# A minibinder against the β-sheet edge of Sm D3

The surface that the binder covers on small nuclear ribonucleoprotein Sm D3, from Tremellomycetes, comprises the edge of a β-sheet and a neighbouring N-terminal helix. It is largely hydrophobic, with charged residues around its rim.

Target sequence: MANLGVPVKLLHESLGHVITVELKTGEMYRGKLMEAEDSLNIALREITVTARDGRVSQLEQVYIRGSMIRFIIVPDLLANAPM

Starting minibinder, 72 residues: PSDEEMTEEELSEEFIEIARKFAEKLEKKYGMPPFFARDNSEDGEWVMITPSVVIIAKTLDELEEKIEKELQ

Predicted structure:
Amino acid sequence: MANLGVPVKLLHESLGHVITVELKTGEMYRGKLMEAEDSLNIALREITVTARDGRVSQLEQVYIRGSMIRFIIVPDLLANAPM
Amino acid sequence: PSDEEMTEEELSEEFIEIARKFAEKLEKKYGMPPFFARDNSEDGEWVMITPSVVIIAKTLDELEEKIEKELQ
């Protein structure tokens, strides 16, 4: 059982899909995952940012250091990914 | 709403609140941010994934309890 492989594998399987990421600053970023590194450094495009107070803004592109991520919500596990 | 049950949006917000509640402790214990997902297999289950542990629950209350037990 490769423990470190499962979260990184899920992230790589999410390339090209919309994911949700909460940053340690409390902002939530929802956008298309364009790049993913094993350290969880990621690039998103077409992002909707939701602040802690609920304000919404838009970004075209962002690069996020893995150390800034609080948690990741990936697409539905049943999305035709035969694991 | 057409039903008296929680909507998909309400379930997603509760799921996010659980993730928000435990993420820091999970990262501290396992060394990287946790992943959260919904498994729409036969049982329709909620999943939390870390490098070392996969927790699966049929309800969000059960998910929360299992995560609390894991972090003890």
């Amino acid at each position: 059982m490769a423990n470190l492989g499962v979260p990184v594998k899920l992230l790589h399987e999410s390339l090209g899909h919309v994911i949700t990421v909460e940053l340690k600053t409390g902002e939530m970023y929802r956008g298309k995952l364009m790049e993913a590194e094993d350290s969880l450094n990621i690039a998103l495009r077409e992002i909707t940012v939701t602040a802690r107070d609920g304000r919404v803004s838009q970004l075209e592109q962002v690069y996020i250091r893995g150390s800034m991520i609080r948690f990741i919500i990936v697409p539905d596990l049943l999305a035709n990914a035969p694991m | 709403p057409s039903d008296e049950e929680m909507t998909e949006e309400e379930l997603s917000e509760e799921f996010i609140e659980i993730a928000r509640k435990f993420a820091e402790k999970l990262e501290k214990k396992y060394g990287m941010p946790p992943f959260f997902a919904r498994d729409n297999s036969e049982d329709g289950e909620w999943v939390m994934i870390t490098p070392s542990v996969v927790i699966i629950a049929k309800t969000l209350d059960e998910l929360e309890e299992k995560i609390e037990k894991e972090l003890q």

All structures and effects on binding described here come from computation, not experiment.

Initially, the binder's first strand and preceding loop form backbone hydrogen bonds with target Ile72 and Val74. Its first helix covers target Met28, Phe71 and Ile73, while its loops and strands meet target Pro7 and Leu40. Each trial makes replacements in the working design, the best binder so far. Residues belong to the binder unless labelled as the target's.

## The first helix and the strand edge

In trial 1, Ala23Gly and Pro33Asp greatly reduce predicted binding. Ala23 originally rests against target Arg70 and Phe71, and Pro33 against target Leu40 and Ile69. The variant cannot be placed reliably, but glycine may loosen the helix, and aspartate would bring charge to a nonpolar patch. Neither is kept.

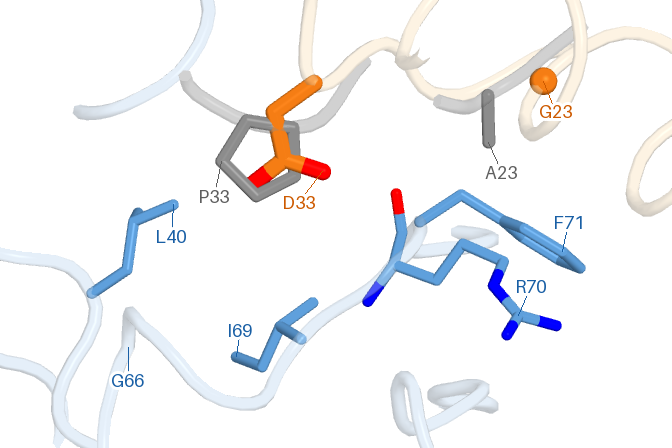
Pro33Asp and Ala23Gly, overlaid on the earlier pose, with old side chains gray, new ones orange, and target Leu40, Ile69, Arg70 and Phe71 blue. These views use one predicted model apiece and draw its polar contacts as dashes; a bond that most other predictions lack is treated as absent in the text.

Trial 2 combines Ala19Leu with Arg20Tyr and is predicted to destabilize the complex strongly. Leucine still contacts target Phe71, but tyrosine exchanges the salt bridge to target Glu22 for a hydrogen bond. Ile16 shifts from target Ile73 to Phe71, which Ala23 leaves, suggesting that added bulk unsettles the helix. The starting design stands.

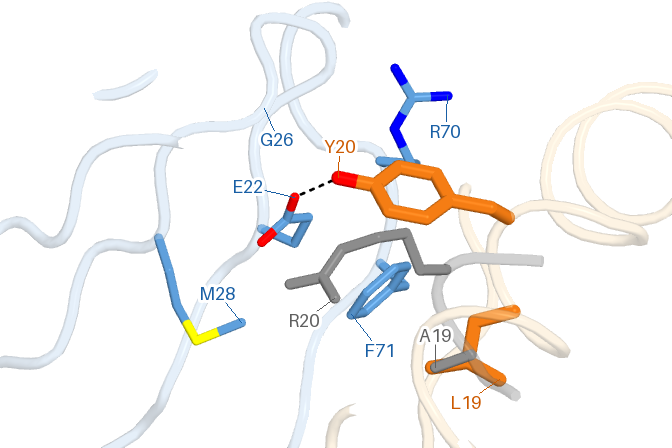
Arg20Tyr and Ala19Leu beside target Glu22, Arg70 and Phe71.

With Glu24Asp and Phe35Ile, in trial 3, predicted affinity increases. Asp24 forms a salt bridge with target Arg70 that the longer glutamate lacked. On the strand, Ile35 retains target Pro7 and Ile72, trading Leu11, Leu40 and Val74 for Leu10. Elsewhere, Glu9 pairs with target Arg30, Arg20 reaches target Phe71, and Arg38 hydrogen-bonds to the backbone of target Val74. Both charge pairing and isoleucine's preference for strands may contribute. The pair enters the working design.

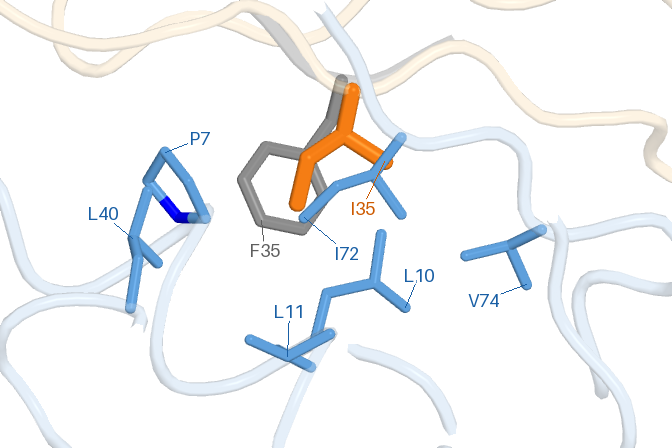
Phe35Ile among target Pro7, Leu10, Leu11, Leu40, Ile72 and Val74.

## The polar rim and its neighbours

Trial 4, Glu9Leu with Gly31Arg, sharply decreases predicted affinity. Leucine cannot reproduce the salt bridge from helical Glu9 to target Arg30, and the loop, which grazed target Met1, may need glycine's flexibility. No dependable bound arrangement emerges to test either idea, and both replacements are dropped.

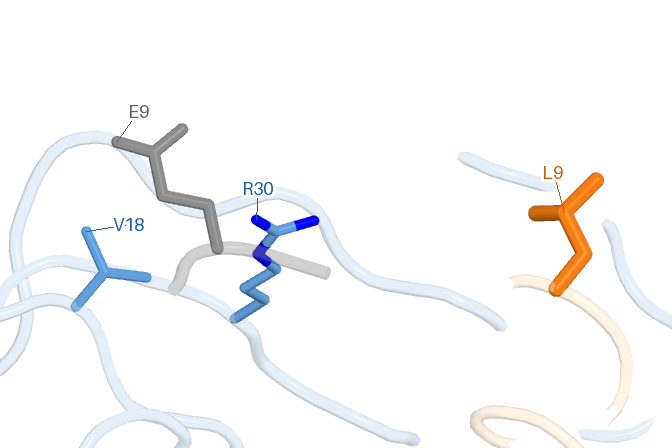
Glu9Leu, superimposed on the earlier pose, near target Val18 and Arg30.

Trial 5 pairs Glu9Leu with Arg38Ser, and predicted binding is reduced. Leu9 loses target Val18 and Arg30, while Ser38 lacks arginine's backbone hydrogen bonds to target Val74 and Leu77. Serine has the same backbone groups, so the strand may be sitting differently. Neither is retained.

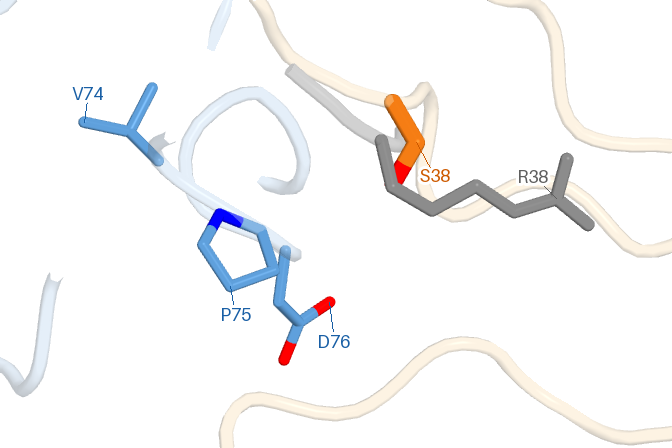
Arg38Ser alongside target Val74, Pro75 and Asp76.

Arg20Asn and Met32Lys, in trial 6, are predicted to destabilize the complex greatly. The binder adopts another pose, with Asn20 leaving target Glu22 and Phe71 for Glu37 and Tyr63. In the loop, Lys32 abandons methionine's contacts with target Leu4, Pro7 and Leu40, plausibly because burying charge there is costly. The pair is discarded.

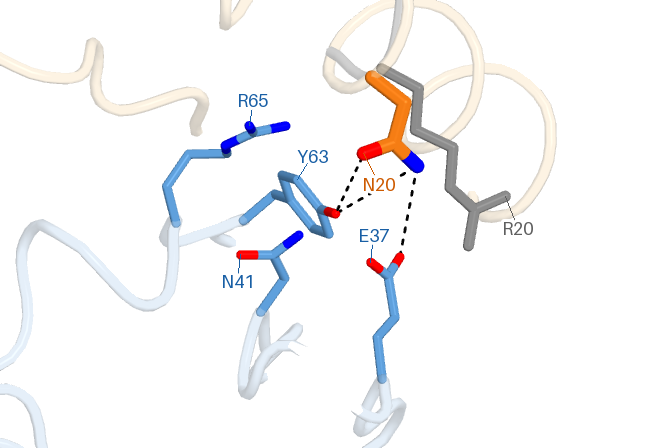
Arg20Asn near target Glu37 and Tyr63, with the old binder overlaid on the new pose.

In trial 7, Phe15Trp and Asp39Glu markedly reduce predicted binding. Tryptophan, like phenylalanine, only brushes target Ile73. Strand residue 39 moves from target Leu77 to Val74 and approaches target Asp76, where like charges probably repel. The pose shifts, creating new backbone bonds but separating Glu27 from its salt-bridge partner, target Lys24, and Met32 from target Pro7 and Leu40. The working design stays.

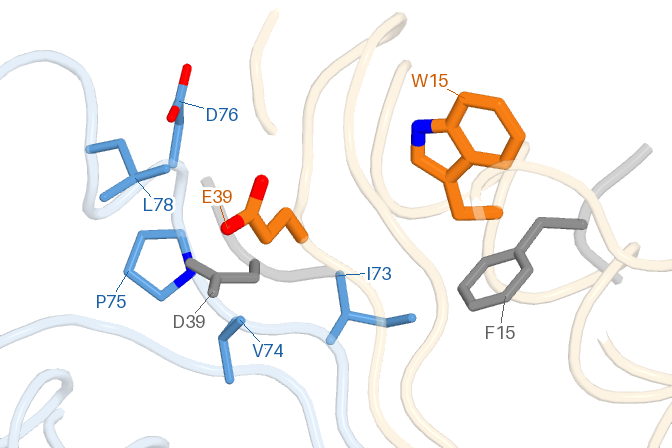
Asp39Glu and Phe15Trp near target Ile73, Val74 and Asp76, with the old binder fitted onto the new pose.

Predicted affinity decreases steeply with Glu8His and Ser52Thr in trial 8. His8 removes a negative charge near target Asp76, which might seem helpful, and loop residue Thr52 just reaches target Asn3. Asn40 loses its hydrogen bond to target Asp76, but the contacts hardly explain so large an effect. Neither replacement is kept.

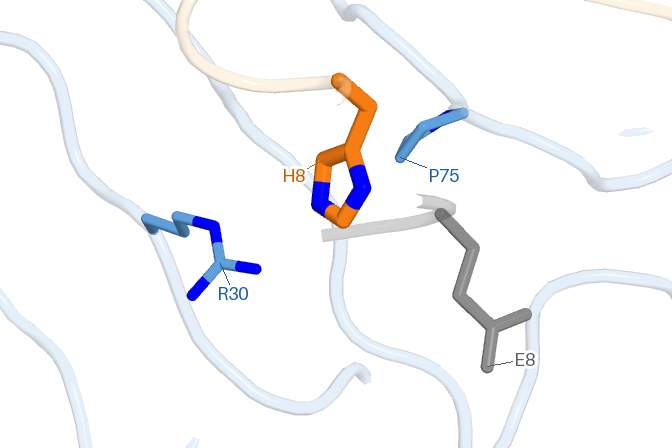
Glu8His with target Arg30 and Pro75, the old binder superimposed on the new pose.

## The sheet and its flanking helix

Trial 9 introduces Tyr30Ile and Ile49Trp, and predicted binding is greatly reduced. Ile30 gains only a glancing contact with target Leu4. On the second strand, residue 49 leaves target Val6 and Pro7 for Leu10, while Arg38 loses its backbone bonds to the target. The bulky indole may displace the sheet. Both are set aside.

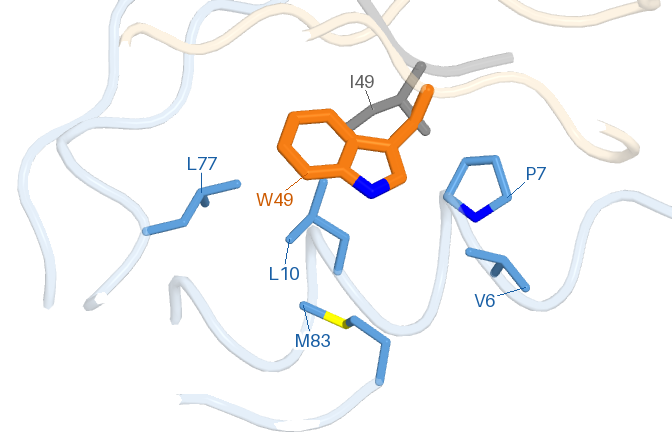
Ile49Trp beside target Val6, Pro7 and Leu10.

Glu10Trp and Arg20Asn, in trial 10, decrease predicted affinity. Trp10 newly contacts target Pro75, although Glu9 loses its salt bridge. Asn20 keeps target Phe71 but offers target Glu22 only a hydrogen bond. As with tyrosine, a neutral side chain may be a poorer partner for that carboxylate. Neither carries forward.

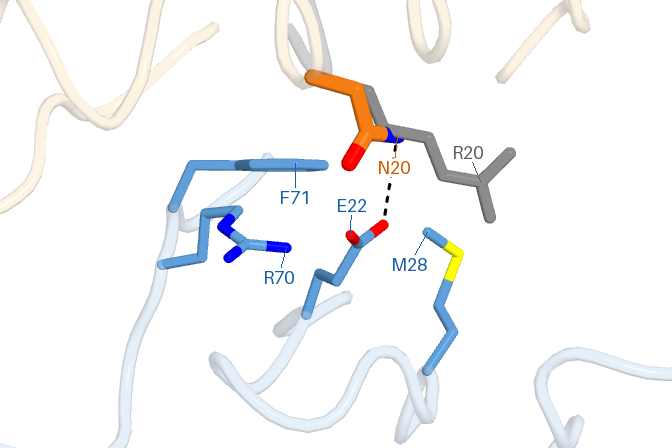
Arg20Asn facing target Glu22 and Phe71.

Trial 11, Phe36Leu with Asn40Gln, is predicted to destabilize the complex. Leu36 preserves the strand's backbone bonds and its contact with target Phe71. Gln40 loses asparagine's hydrogen bonds to target Pro75 and Asp76, suggesting that the longer amide fits this loop poorly, although leucine may also contribute. The pair is dropped.

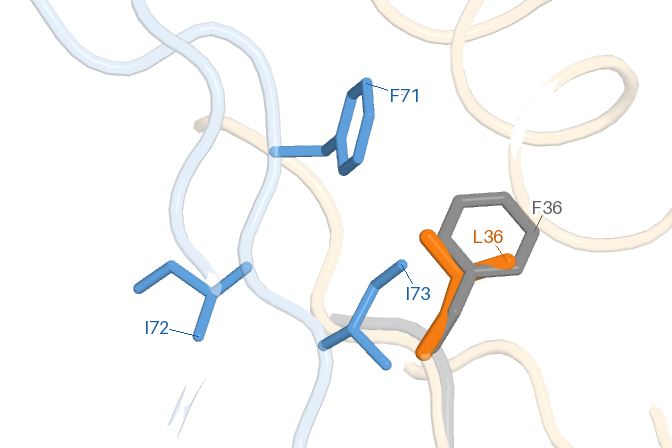
Phe36Leu against target Phe71, Ile72 and Ile73.

In trial 12, Ala19Met and Ala37Val cause a large decrease in predicted affinity. Met19 extends from target Phe71 to reach Ile73 as well, while residue 37 switches from target Leu77 to Val74. Hydrogen bonds from Arg38 to target Leu77 and from Asn40 to target Asp76 disappear, perhaps because larger side chains prevent close approach. Both alanines remain.

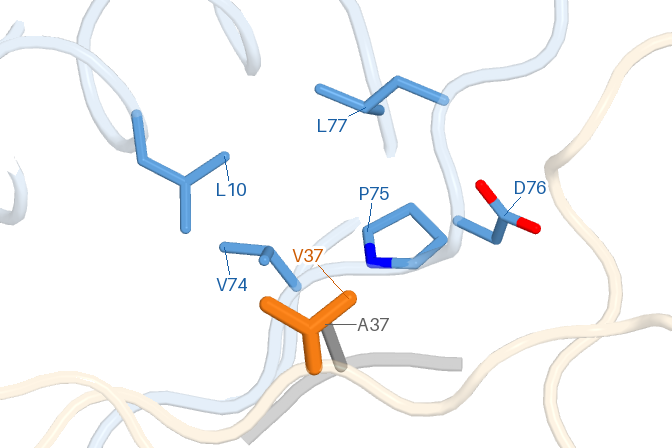
Ala37Val near target Leu10, Val74 and Leu77.

## The helix's N-terminal end and the outer loops

Glu8Ser and Phe15His strongly reduce predicted binding in trial 13. Previously, Glu8 lay near target Asp76 and Phe15 skimmed target Ile73. These marginal contacts do not explain the result, and the variant's placement is uncertain. Neither replacement is adopted.

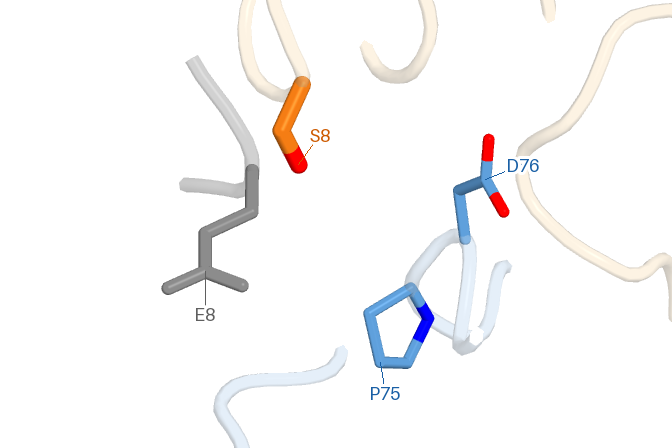
Glu8Ser with target Pro75 and Asp76.

Trial 14, Phe15Met with Ile49Val, is predicted to destabilize the complex severely. No trustworthy pose results. Valine shortens a side chain that met target Val6 and Pro7, while Phe15, with little target contact, may support the binder's own fold. The working design is retained.

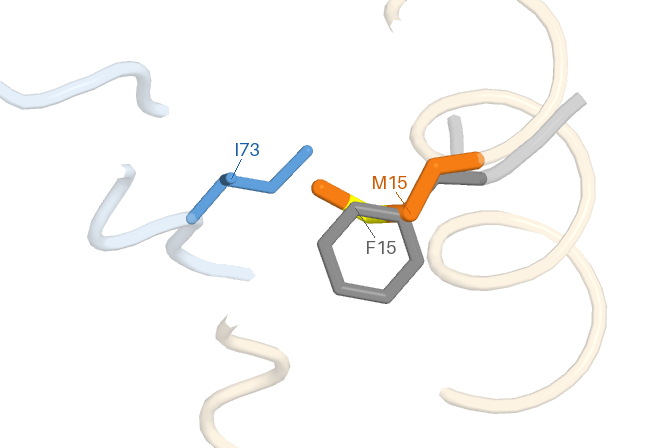
Phe15Met beside target Ile73, overlaid on the earlier pose.

With Ser12Phe and Ser41Gly, in trial 15, predicted binding is improved. Where serine had no stable contact, Phe12 lies against target Ile73 and Pro75; loop position 41 has no lasting contact before or after. Added hydrophobic burial is a plausible cause, though glycine's share is unresolved. The gain comes despite Glu9 losing target Arg30 and Phe36 losing target Phe71. Both replacements are kept.

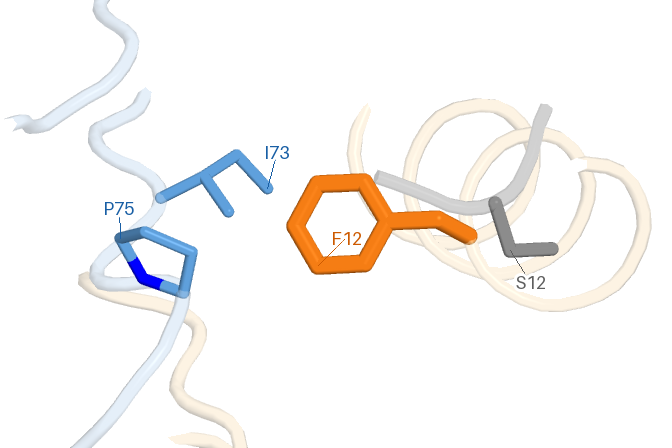
Ser12Phe beside target Ile73 and Pro75.

In trial 16, Gly44Pro and Ser52Gly decrease predicted affinity. Neither new loop residue engages the target, and Ser52 had only grazed target Asn3. Phe36 and Ile49 even regain target Phe71 and Leu10, respectively, so the contacts offer no clear explanation; altered loop geometry is possible. The pair is discarded.

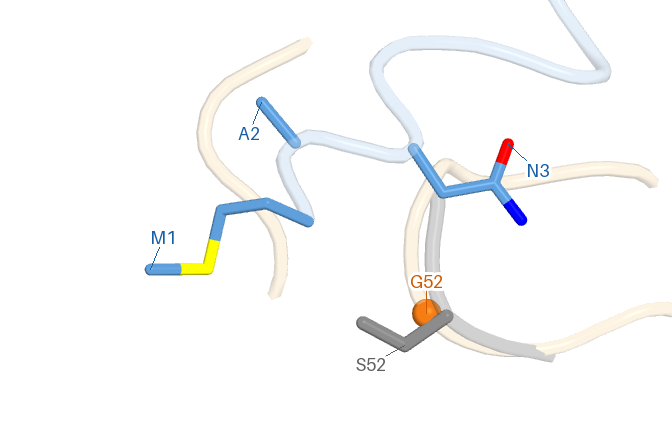
Ser52Gly near target Met1, Ala2 and Asn3.

## The interface as a whole

The best design carries Ser12Phe, Glu24Asp, Phe35Ile and Ser41Gly. Its interface is modelled with confidence, and predicted binding is greatly improved over the start.

Final sequence: PSDEEMTEEELFEEFIEIARKFADKLEKKYGMPPIFARDNGEDGEWVMITPSVVIIAKTLDELEEKIEKELQ

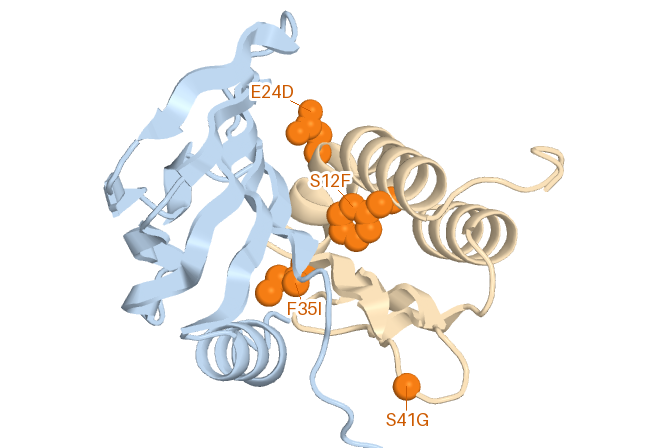
The final complex, with the target pale blue, the binder pale orange, and side chains that differ from the start as orange spheres.

The predictions favor a binder that extends the target's sheet, with the backbones of residues 34, 36 and 38 bonding to target Ile72, Val74 and Leu77. Hydrophobic side chains flank this pairing: Phe12 and Ile16 cover target Ile73, small alanines at 19 and 23 meet target Phe71, and Met32, Pro33, Ile35 and Ile49 occupy the patch around target Pro7 and Leu40. At the rim, Arg20, Asp24 and Glu27 complement target Glu22, Arg70 and Lys24, while Asn40 hydrogen-bonds to target Asp76.

Because the replacements come in pairs, individual preferences remain inferences. With that limit, the predictions argue against extra bulk at 19, 37 and 49, charge at 32 and 33, longer side chains at 39 and 40, and the loss of Phe15, Arg20 or Arg38.